# Mutating a minibinder against a MarR family regulator

The starting design is a 90-residue minibinder set against a DNA-binding MarR family transcriptional regulator from Actinokineospora. Every structure and outcome here is a computed prediction, with no measured affinity behind it.

Target sequence: MRPIGYWAKELDRRLEAEFERRLGGAGVTRRQWQVLNVLPAPADEVDREMAPFLSSAAELLDGLVDRGWARRGEVVELTGAGFAAREAIGAEVAGLRAKAADGIGDADYLVAVRTLERMVANLE

Starting binder sequence: MSSFFSPEMRARAAEIIAKGLPKTREEQEQALRAEGASEEEVEGGLIAFEVLSKAEATGKPPLVDPPPEISDEAFVFAYRLVLLIRKASQ

In silico complex, binder last:
């Protein structure tokens, strides 16, 4: 019987692999998608939200601007193309989540999520 | 309040559902204008219909290039409207 840490690491690895399979050919990374969901926001708020993954989001934000998905102003905002990209990527992520949750009832899924969230909070 | 459930409104909703997803540019323009889209929003909506249709046919994500003649606000409105029309047609 494998411990929960094994399954947490394996699940995250598999979620990343599935994201790459669906969206890697379009040049979309998981980090880009995470930032698109934070926008619109001040750049320092994006840094705070991405801190678990990146020391700074600045290069990632510049990449989104270069791609035409974001623009810098008083806050970083989505462009029209960025909004469409977020919607398109969101649909792929919904499919990924549906695949991962196949055969799992909503109640069991919620218990799993809340349990993992609680464990993370206990170790902070 | 009762005017929101008039026989005419119910008949128009049933008519839209019966017609299905608009396929031609003329049908798409009609559907967008019926929902109150401006001319700029109609142009954005036609782009959105095409991108989503091509993505469906190819299995690839419907990513768009920025449309230079359409404001971001108008394109966002048009894109949301196209998604709504597609959902209502299912």
């Amino acid at each position: 019987m494998r411990p929960i840490g094994y399954w947490a690491k394996e699940l995250d690895r598999r979620l990343e692999a599935e994201f790459e399979r669906r969206l890697g050919g379009a040049g979309v990374t998981r980090r880009q998608w995470q930032v698109l969901n934070v926008l619109p926001a001040p750049a320092d708020e994006v840094d705070r939200e991405m801190a678990p993954f990146l020391s700074s989001a600045a290069e990632l934000l510049d990449g989104l601007v270069d791609r035409g998905w974001a623009r810098r102003g008083e806050v970083v905002e989505l462009t029209g193309a960025g909004f469409a990209a977020r919607e398109a990527i969101g649909a792929e992520v919904a499919g990924l989540r549906a695949k991962a949750a196949d055969g799992i009832g909503d109640a069991d899924y919620l218990v799993a999520v809340r349990t993992l969230e609680r464990m993370v909070a206990n170790l902070e | 309040m009762s005017s929101f459930f008039s026989p005419e409104m119910r008949a128009r909703a049933a008519e839209i559902i019966a017609k299905g997803l608009p396929k031609t540019r003329e049908e798409q323009e009609q559907a967008l204008r019926a929902e109150g889209a401006s001319e700029e929003e109609v142009e954005g909506g036609l782009i959105a219909f095409e991108v989503l249709s091509k993505a469906e046919a190819t299995g690839k994500p419907p990513l768009v290039d920025p449309p230079p003649e359409i404001s971001d606000e108008a394109f966002v409105f048009a894109y949301r409207l196209v998604l709504l029309i597609r959902k209502a047609s299912q």

The binder meets the target with a loop and its fourth helix. In the loop, Pro61 rests on target Leu23, Pro62 on target Ala88, Leu63 on target Trp69 and Ala85, and Val64 and Pro66 on target Ala81.

In the helix, Asp72 forms a salt bridge with target Arg71, lies against target Thr79 and Gly80, and hydrogen-bonds to that glycine's backbone. Binder Phe75 also covers target Gly80. Binder Val76, Tyr79 and Arg80 gather around target Phe83, with Tyr79 extending over target Ala84 and Glu87, and binder Leu83 leans on the same glutamate.

Each step mutates the parent sequence, meaning the best design up to that point, and is compared with it.

## Step 1: D65W

With D65W, predicted affinity decreases sharply. Binder Asp65 has no steady target contact, yet replacing it with a bulky tryptophan leaves the complex without a reliable model. No lost contact explains this, and the parent sequence stays.

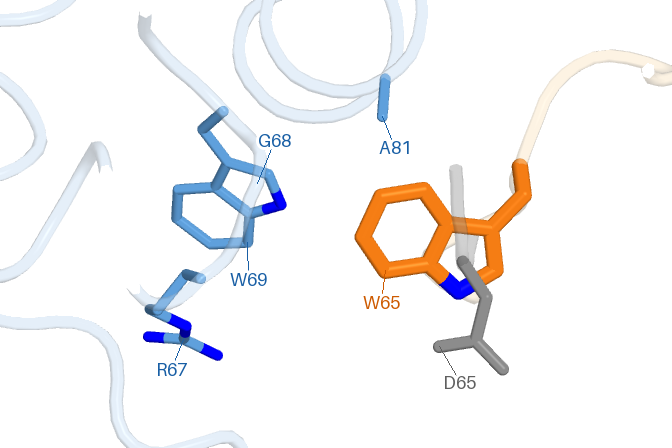
D65W near target Arg67, Gly68, Trp69 and Ala81, with the old side chain gray, the new one orange and the target's residues blue. Here and below, any dashes link polar atoms that lie close in one sampled model; the description keeps to bonds found in a majority of the models.

## Step 2: P61V + P62A + D65W

P61V + P62A + D65W is predicted to be highly damaging. The binder gives up the prolines that meet target Leu23 and Ala88, and can no longer be placed with confidence. Proline restricts the backbone, so the loop may loosen, but D65W alone already suffices for such a loss.

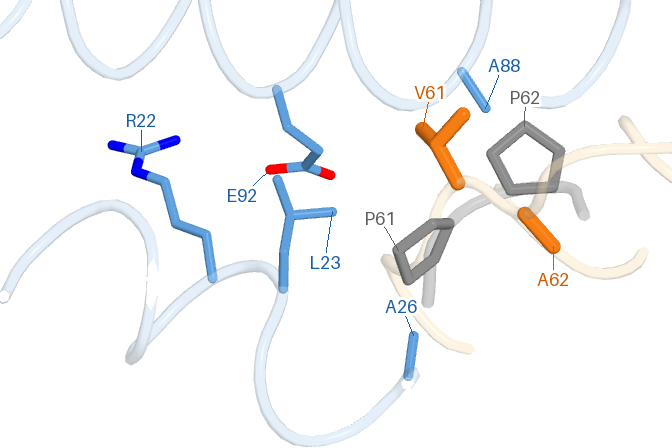
P61V and P62A, laid onto the earlier pose, near target Leu23 and Ala88.

## Step 3: P62L + F75Y + Y79I

Combining P62L, F75Y and Y79I greatly decreases predicted affinity. The binder's contacts with target Ala88, Gly80 and the Phe83 patch all come under change, and no dependable pose emerges. Isoleucine lacks the broad face of binder Tyr79, which may matter, though the mutations cannot be separated.

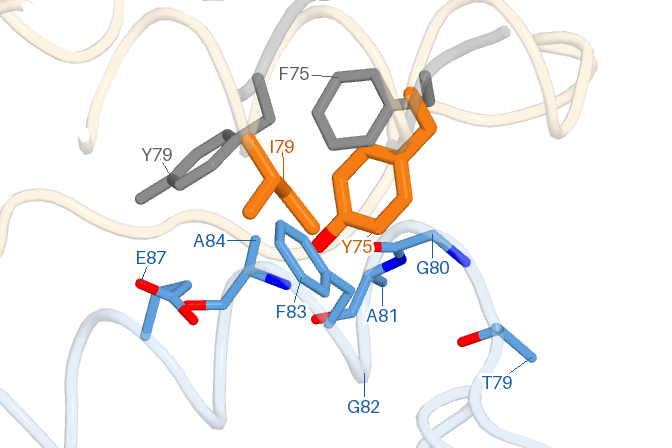
Y79I and F75Y, laid onto the earlier pose, near target Gly80, Phe83, Ala84 and Glu87.

## Step 4: D72V + V76Q + L83V

For D72V + V76Q + L83V, the predicted effect is severely damaging. Valine cannot reproduce binder Asp72's salt bridge to target Arg71 or its backbone hydrogen bond. Glutamine brings a polar group beside target Phe83, and the side chain facing target Glu87 shortens. Any of these could contribute to the uncertain placement.

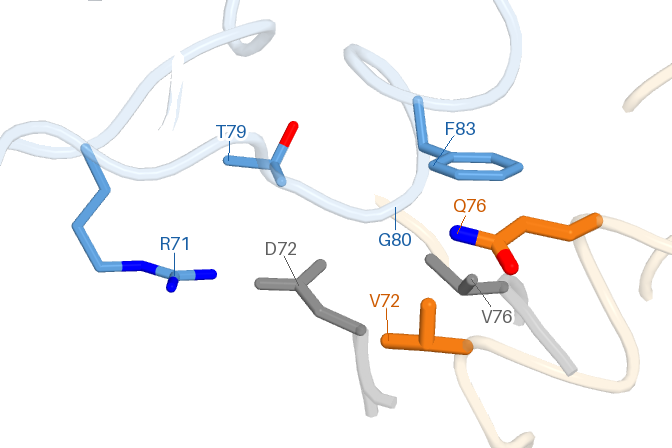
D72V and V76Q near target Arg71, Thr79, Gly80 and Phe83.

## Step 5: L63K + P66N + Y79H

Predicted affinity falls steeply with L63K + P66N + Y79H. Binder Leu63 and Pro66 offer nonpolar surfaces to target Trp69, Ala85 and Ala81, while Tyr79 spreads across target Phe83 and Ala84. Charged or more polar replacements plausibly suit these patches poorly, and the model finds no convincing fit.

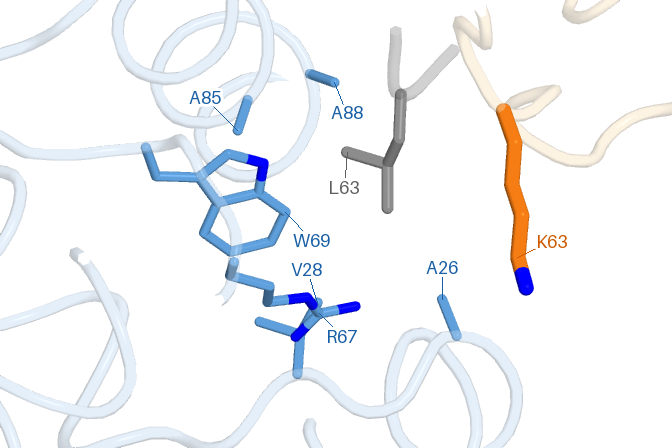
L63K, laid onto the earlier pose, near target Trp69 and Ala85.

## Step 6: D72K + Y79R + R80K

The set D72K + Y79R + R80K is predicted to do major damage. D72K puts a positive charge where the binder paired with target Arg71, and the other mutations alter its contacts with target Phe83. Repulsion is a reasonable suspect, although there is no trustworthy pose in which to check it.

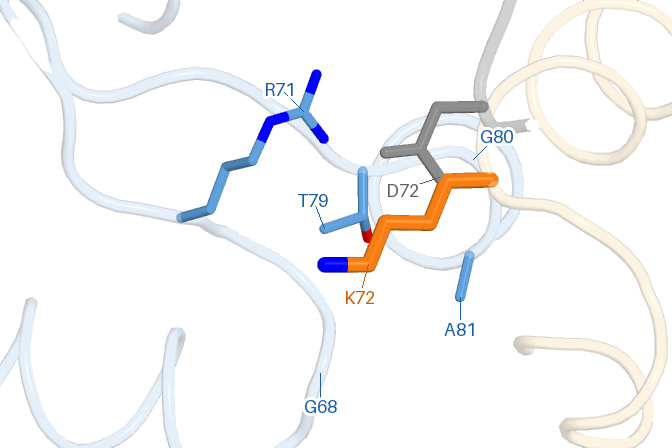
D72K, laid onto the earlier pose, near target Arg71, Thr79 and Gly80.

## Step 7: V64L + F75Y + L83K

V64L + F75Y + L83K brings a large decrease in predicted affinity, with no settled binding mode. The binder gains bulk at its contact with target Ala81, a hydroxyl on the ring over target Gly80, and a charge near target Glu87. Crowding against the small residues is possible but unproven.

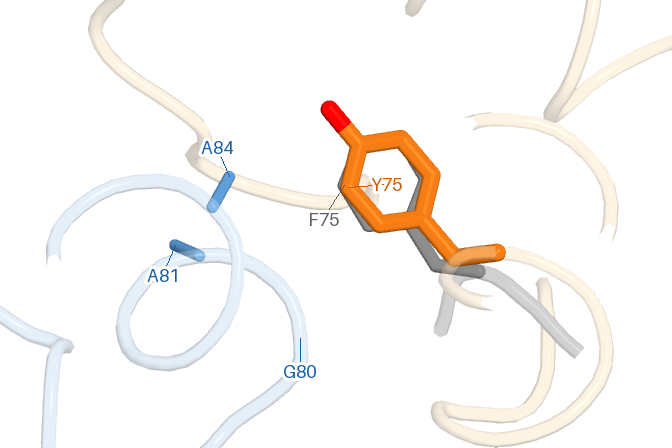
F75Y, laid onto the earlier pose, near target Gly80, Ala81 and Ala84.

## Step 8: L63V + F75W + V76G

Together, L63V, F75W and V76G are predicted to be very damaging. Valine has less reach toward target Trp69 and Ala85, tryptophan needs more room over target Gly80, and glycine removes a side chain from target Phe83 while tending to weaken helices. The pose becomes unreliable, and the starting design remains the parent sequence.

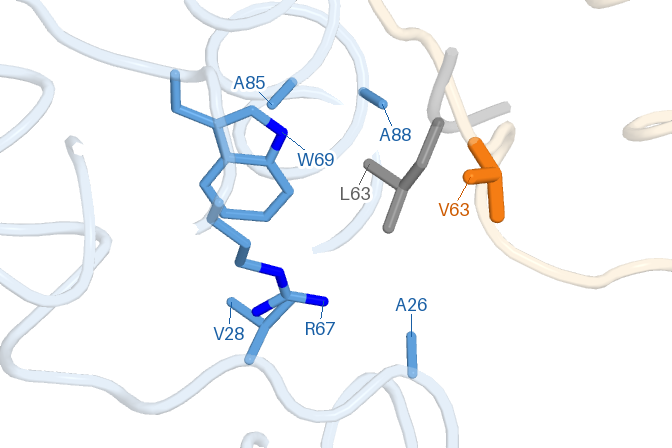
L63V, laid onto the earlier pose, near target Trp69 and Ala85.

## Step 9: T58S

With T58S, predicted affinity increases. Binder position 58 lies in the third helix and makes no steady target contact as either threonine or serine, so the contacts do not explain the gain. Removing the methyl group might ease the approach to the binding loop. T58S enters the parent sequence.

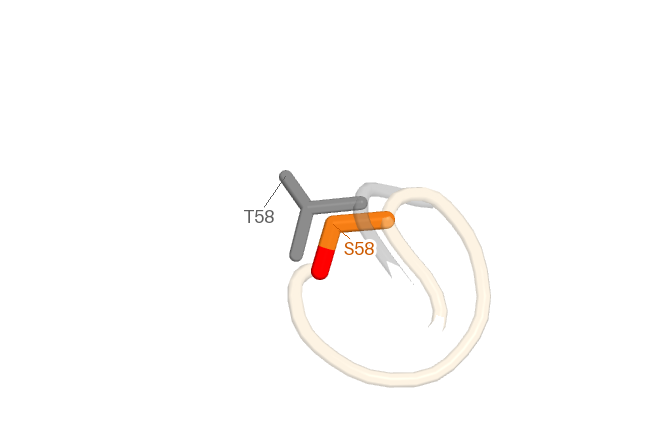
T58S, with no target residue close enough to be drawn.

## Step 10: P62A + L83K + I85L

P62A + L83K + I85L is predicted to be advantageous, and all three are carried forward. Binder Leu83, by now only grazing target Glu87, becomes a lysine that forms a salt bridge with it. Binder Ala62 just brushes target Ala84 and Ala88, whereas proline sat firmly on Ala88. Binder position 85 has no steady contact before or after. The salt bridge is an appealing explanation, but no variant isolates it.

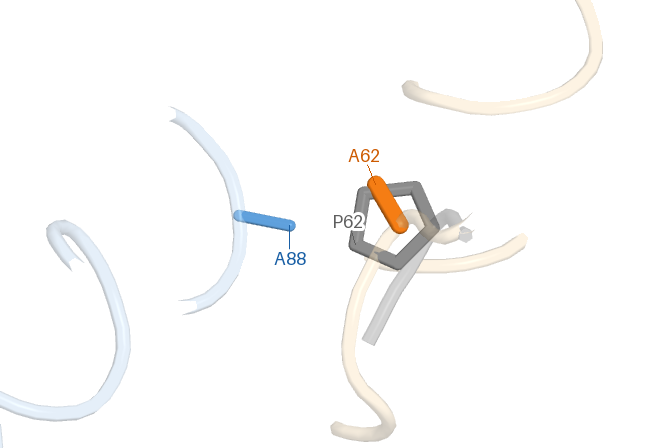
P62A beside target Ala88.

## Step 11: P61V

P61V causes a steep decrease in predicted affinity. Binder Pro61 rests on target Leu23, and with valine the complex is no longer modelled confidently. Since valine is also small and nonpolar, proline's ring shape or backbone restraint probably matters. The mutation is dropped.

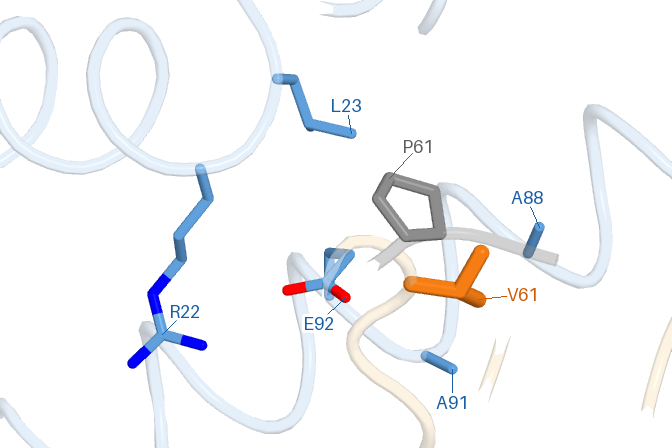
P61V, laid onto the earlier pose, near target Leu23, Ala88 and Glu92.

## Step 12: A62M + L63I + V64G

The loop mutations A62M + L63I + V64G are predicted to be strongly damaging. Binder Ala62 and Val64 touch the target's alanines only lightly, while Leu63 lies against target Trp69 and Ala85. Added bulk, altered branching and a flexible glycine could each disturb this stretch, and no credible pose remains to distinguish them.

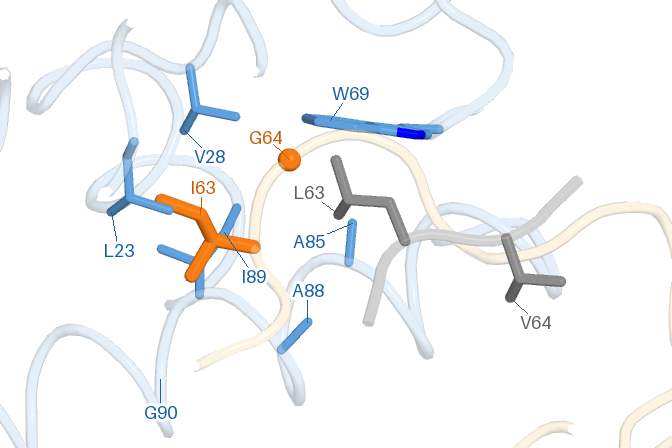
L63I and V64G, laid onto the earlier pose, near target Trp69, Ala85 and Ala88.

## Step 13: Y79F

Under Y79F, predicted affinity decreases greatly. Binder Tyr79 spans target Phe83, Ala84 and Glu87, and removing only its hydroxyl makes the placement uncertain. That polar tip may suit the edge of the patch near the glutamate, although no hydrogen bond appears among its contacts. The parent sequence keeps tyrosine.

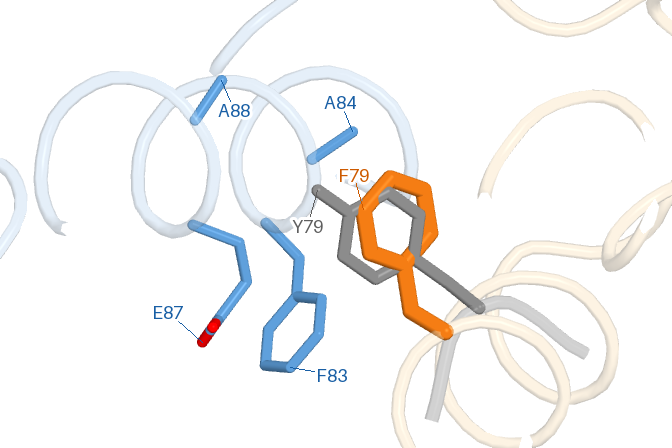
Y79F near target Phe83, Ala84, Glu87 and Ala88.

## Step 14: G59D + A62Q + R80M

A large decrease in predicted affinity follows G59D + A62Q + R80M. Binder Asp59 skims target Glu92 as glycine did, Gln62 keeps only a faint touch on target Ala88, and Met80 retains arginine's contact with target Phe83.

Elsewhere, binder Pro66 loses target Ala81, Val64 settles onto it, and Pro67 gains target Gly68 and Ala81. This rearrangement, or bringing like charges together at target Glu92, might account for the loss. The parent sequence is unchanged.

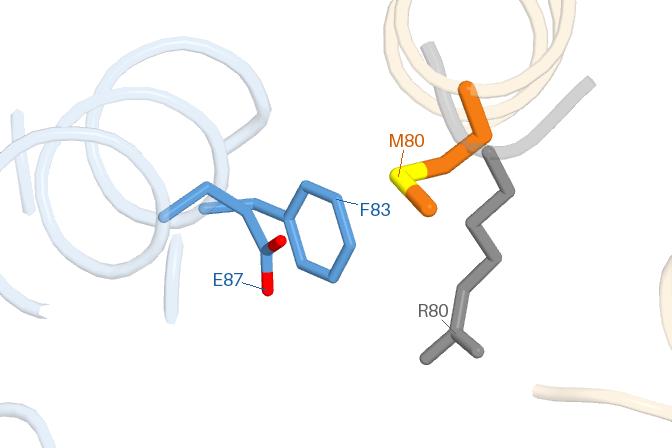
R80M near target Phe83 and Glu87.

## Step 15: E35M + D65W + K83L

For E35M + D65W + K83L, predicted affinity increases, and this variant becomes the parent sequence. Binder Asp65 only grazed target Ala81, but Trp65 lies against target Trp69 and Ala81 and hydrogen-bonds to the backbone of target Arg67. Tryptophan suits such a spot, combining a broad ring with a hydrogen-bond donor. Binder position 83 trades its salt bridge for leucine's packing against target Glu87, and position 35, in the second helix, still has no steady contact.

Trp65 is a plausible contributor, yet D65W was predicted to be highly damaging in step 1. Its effect appears to depend on the rest of the sequence, which here also carries E35M, T58S, P62A and I85L.

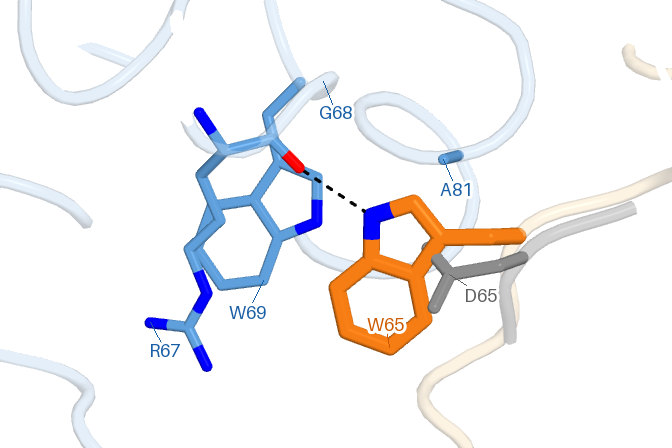
D65W near target Arg67, Gly68, Trp69 and Ala81.

## Step 16: D72S

D72S is predicted to be severely damaging and leaves no secure pose. Serine can form hydrogen bonds, but it is shorter than aspartate and uncharged. The binder thus seems to rely on a carboxylate that reaches both target Arg71 and the backbone of target Gly80. Aspartate stays.

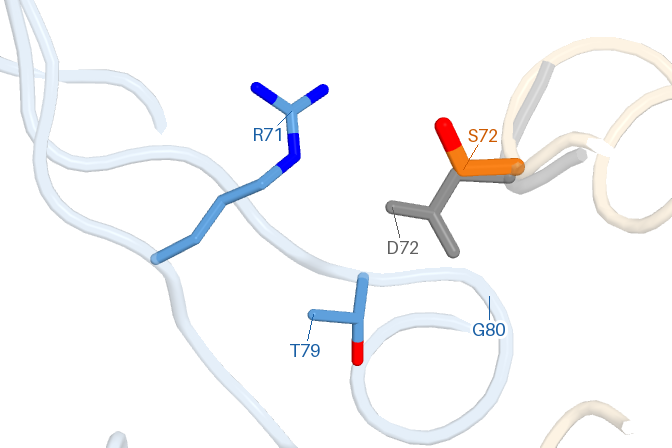
D72S, laid onto the earlier pose, near target Arg71, Thr79 and Gly80.

## Step 17: P66R + E73M + Y79W

Predicted affinity drops sharply with P66R + E73M + Y79W, and the model cannot place the binder reliably. The mutations replace the proline on target Ala81, remove an acid lightly touching target Arg71, and enlarge the ring over target Phe83, Ala84 and Glu87. Blame cannot be assigned individually, and none is kept.

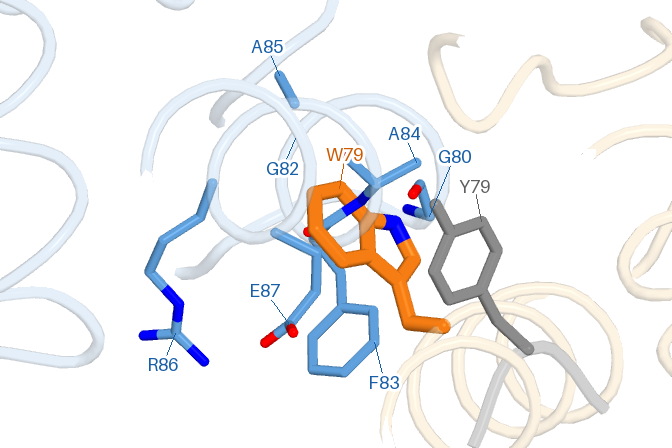
Y79W, laid onto the earlier pose, near target Phe83, Ala84 and Glu87.

## Step 18: P66W + D72E + F75I

P66W + D72E + F75I is predicted to be heavily damaging, with the binding mode unresolved. Glutamate preserves the charge facing target Arg71, but its extra length may spoil the hydrogen bond to target Gly80. The binder also loses its flat ring over that glycine and gains bulk at target Ala81, so either of those changes could be responsible instead.

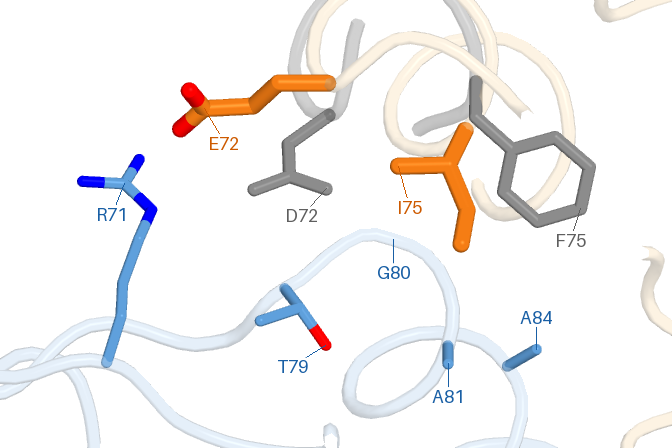
D72E and F75I near target Arg71, Thr79, Gly80 and Ala81.

## What the target wants from a binder

The best design comes from step 15 and differs from the start by E35M + T58S + P62A + D65W + I85L. Its predicted affinity is far higher, and its interface is modelled with confidence.

Final binder sequence: MSSFFSPEMRARAAEIIAKGLPKTREEQEQALRAMGASEEEVEGGLIAFEVLSKAEASGKPALVWPPPEISDEAFVFAYRLVLLLRKASQ

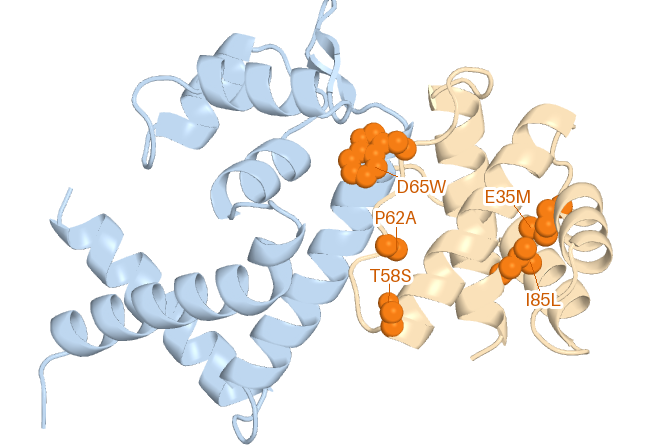
The whole final complex, with the target pale blue, the binder pale orange and the side chains that differ from the start as orange spheres.

The predictions most clearly favor three binder residues, each tested by a single mutation: Pro61 against target Leu23, Asp72 linking target Arg71 with the Gly80 backbone, and Tyr79 across target Phe83, Ala84 and Glu87. Even modest substitutions at these positions are best avoided.

Around them, the models favor mostly nonpolar coverage, though this evidence comes from combined mutations. Binder Leu63 meets target Trp69 and Ala85, Pro66 meets target Ala81, Phe75 covers target Gly80, and Val76 meets target Phe83. Binder Arg80 also contacts that phenylalanine, despite lying close to the like charge of target Arg86. Glycines, polar groups and resized side chains at the nonpolar contacts generally accompany large predicted losses.

There is more latitude at binder position 83, where leucine and lysine both appear in improved designs facing target Glu87, and at position 62, where alanine can replace proline. The predictions favor Trp65 against target Trp69, Ala81 and the Arg67 backbone only in the later sequence, so it should be kept together with the accompanying mutations, including those that make no steady contact with the target.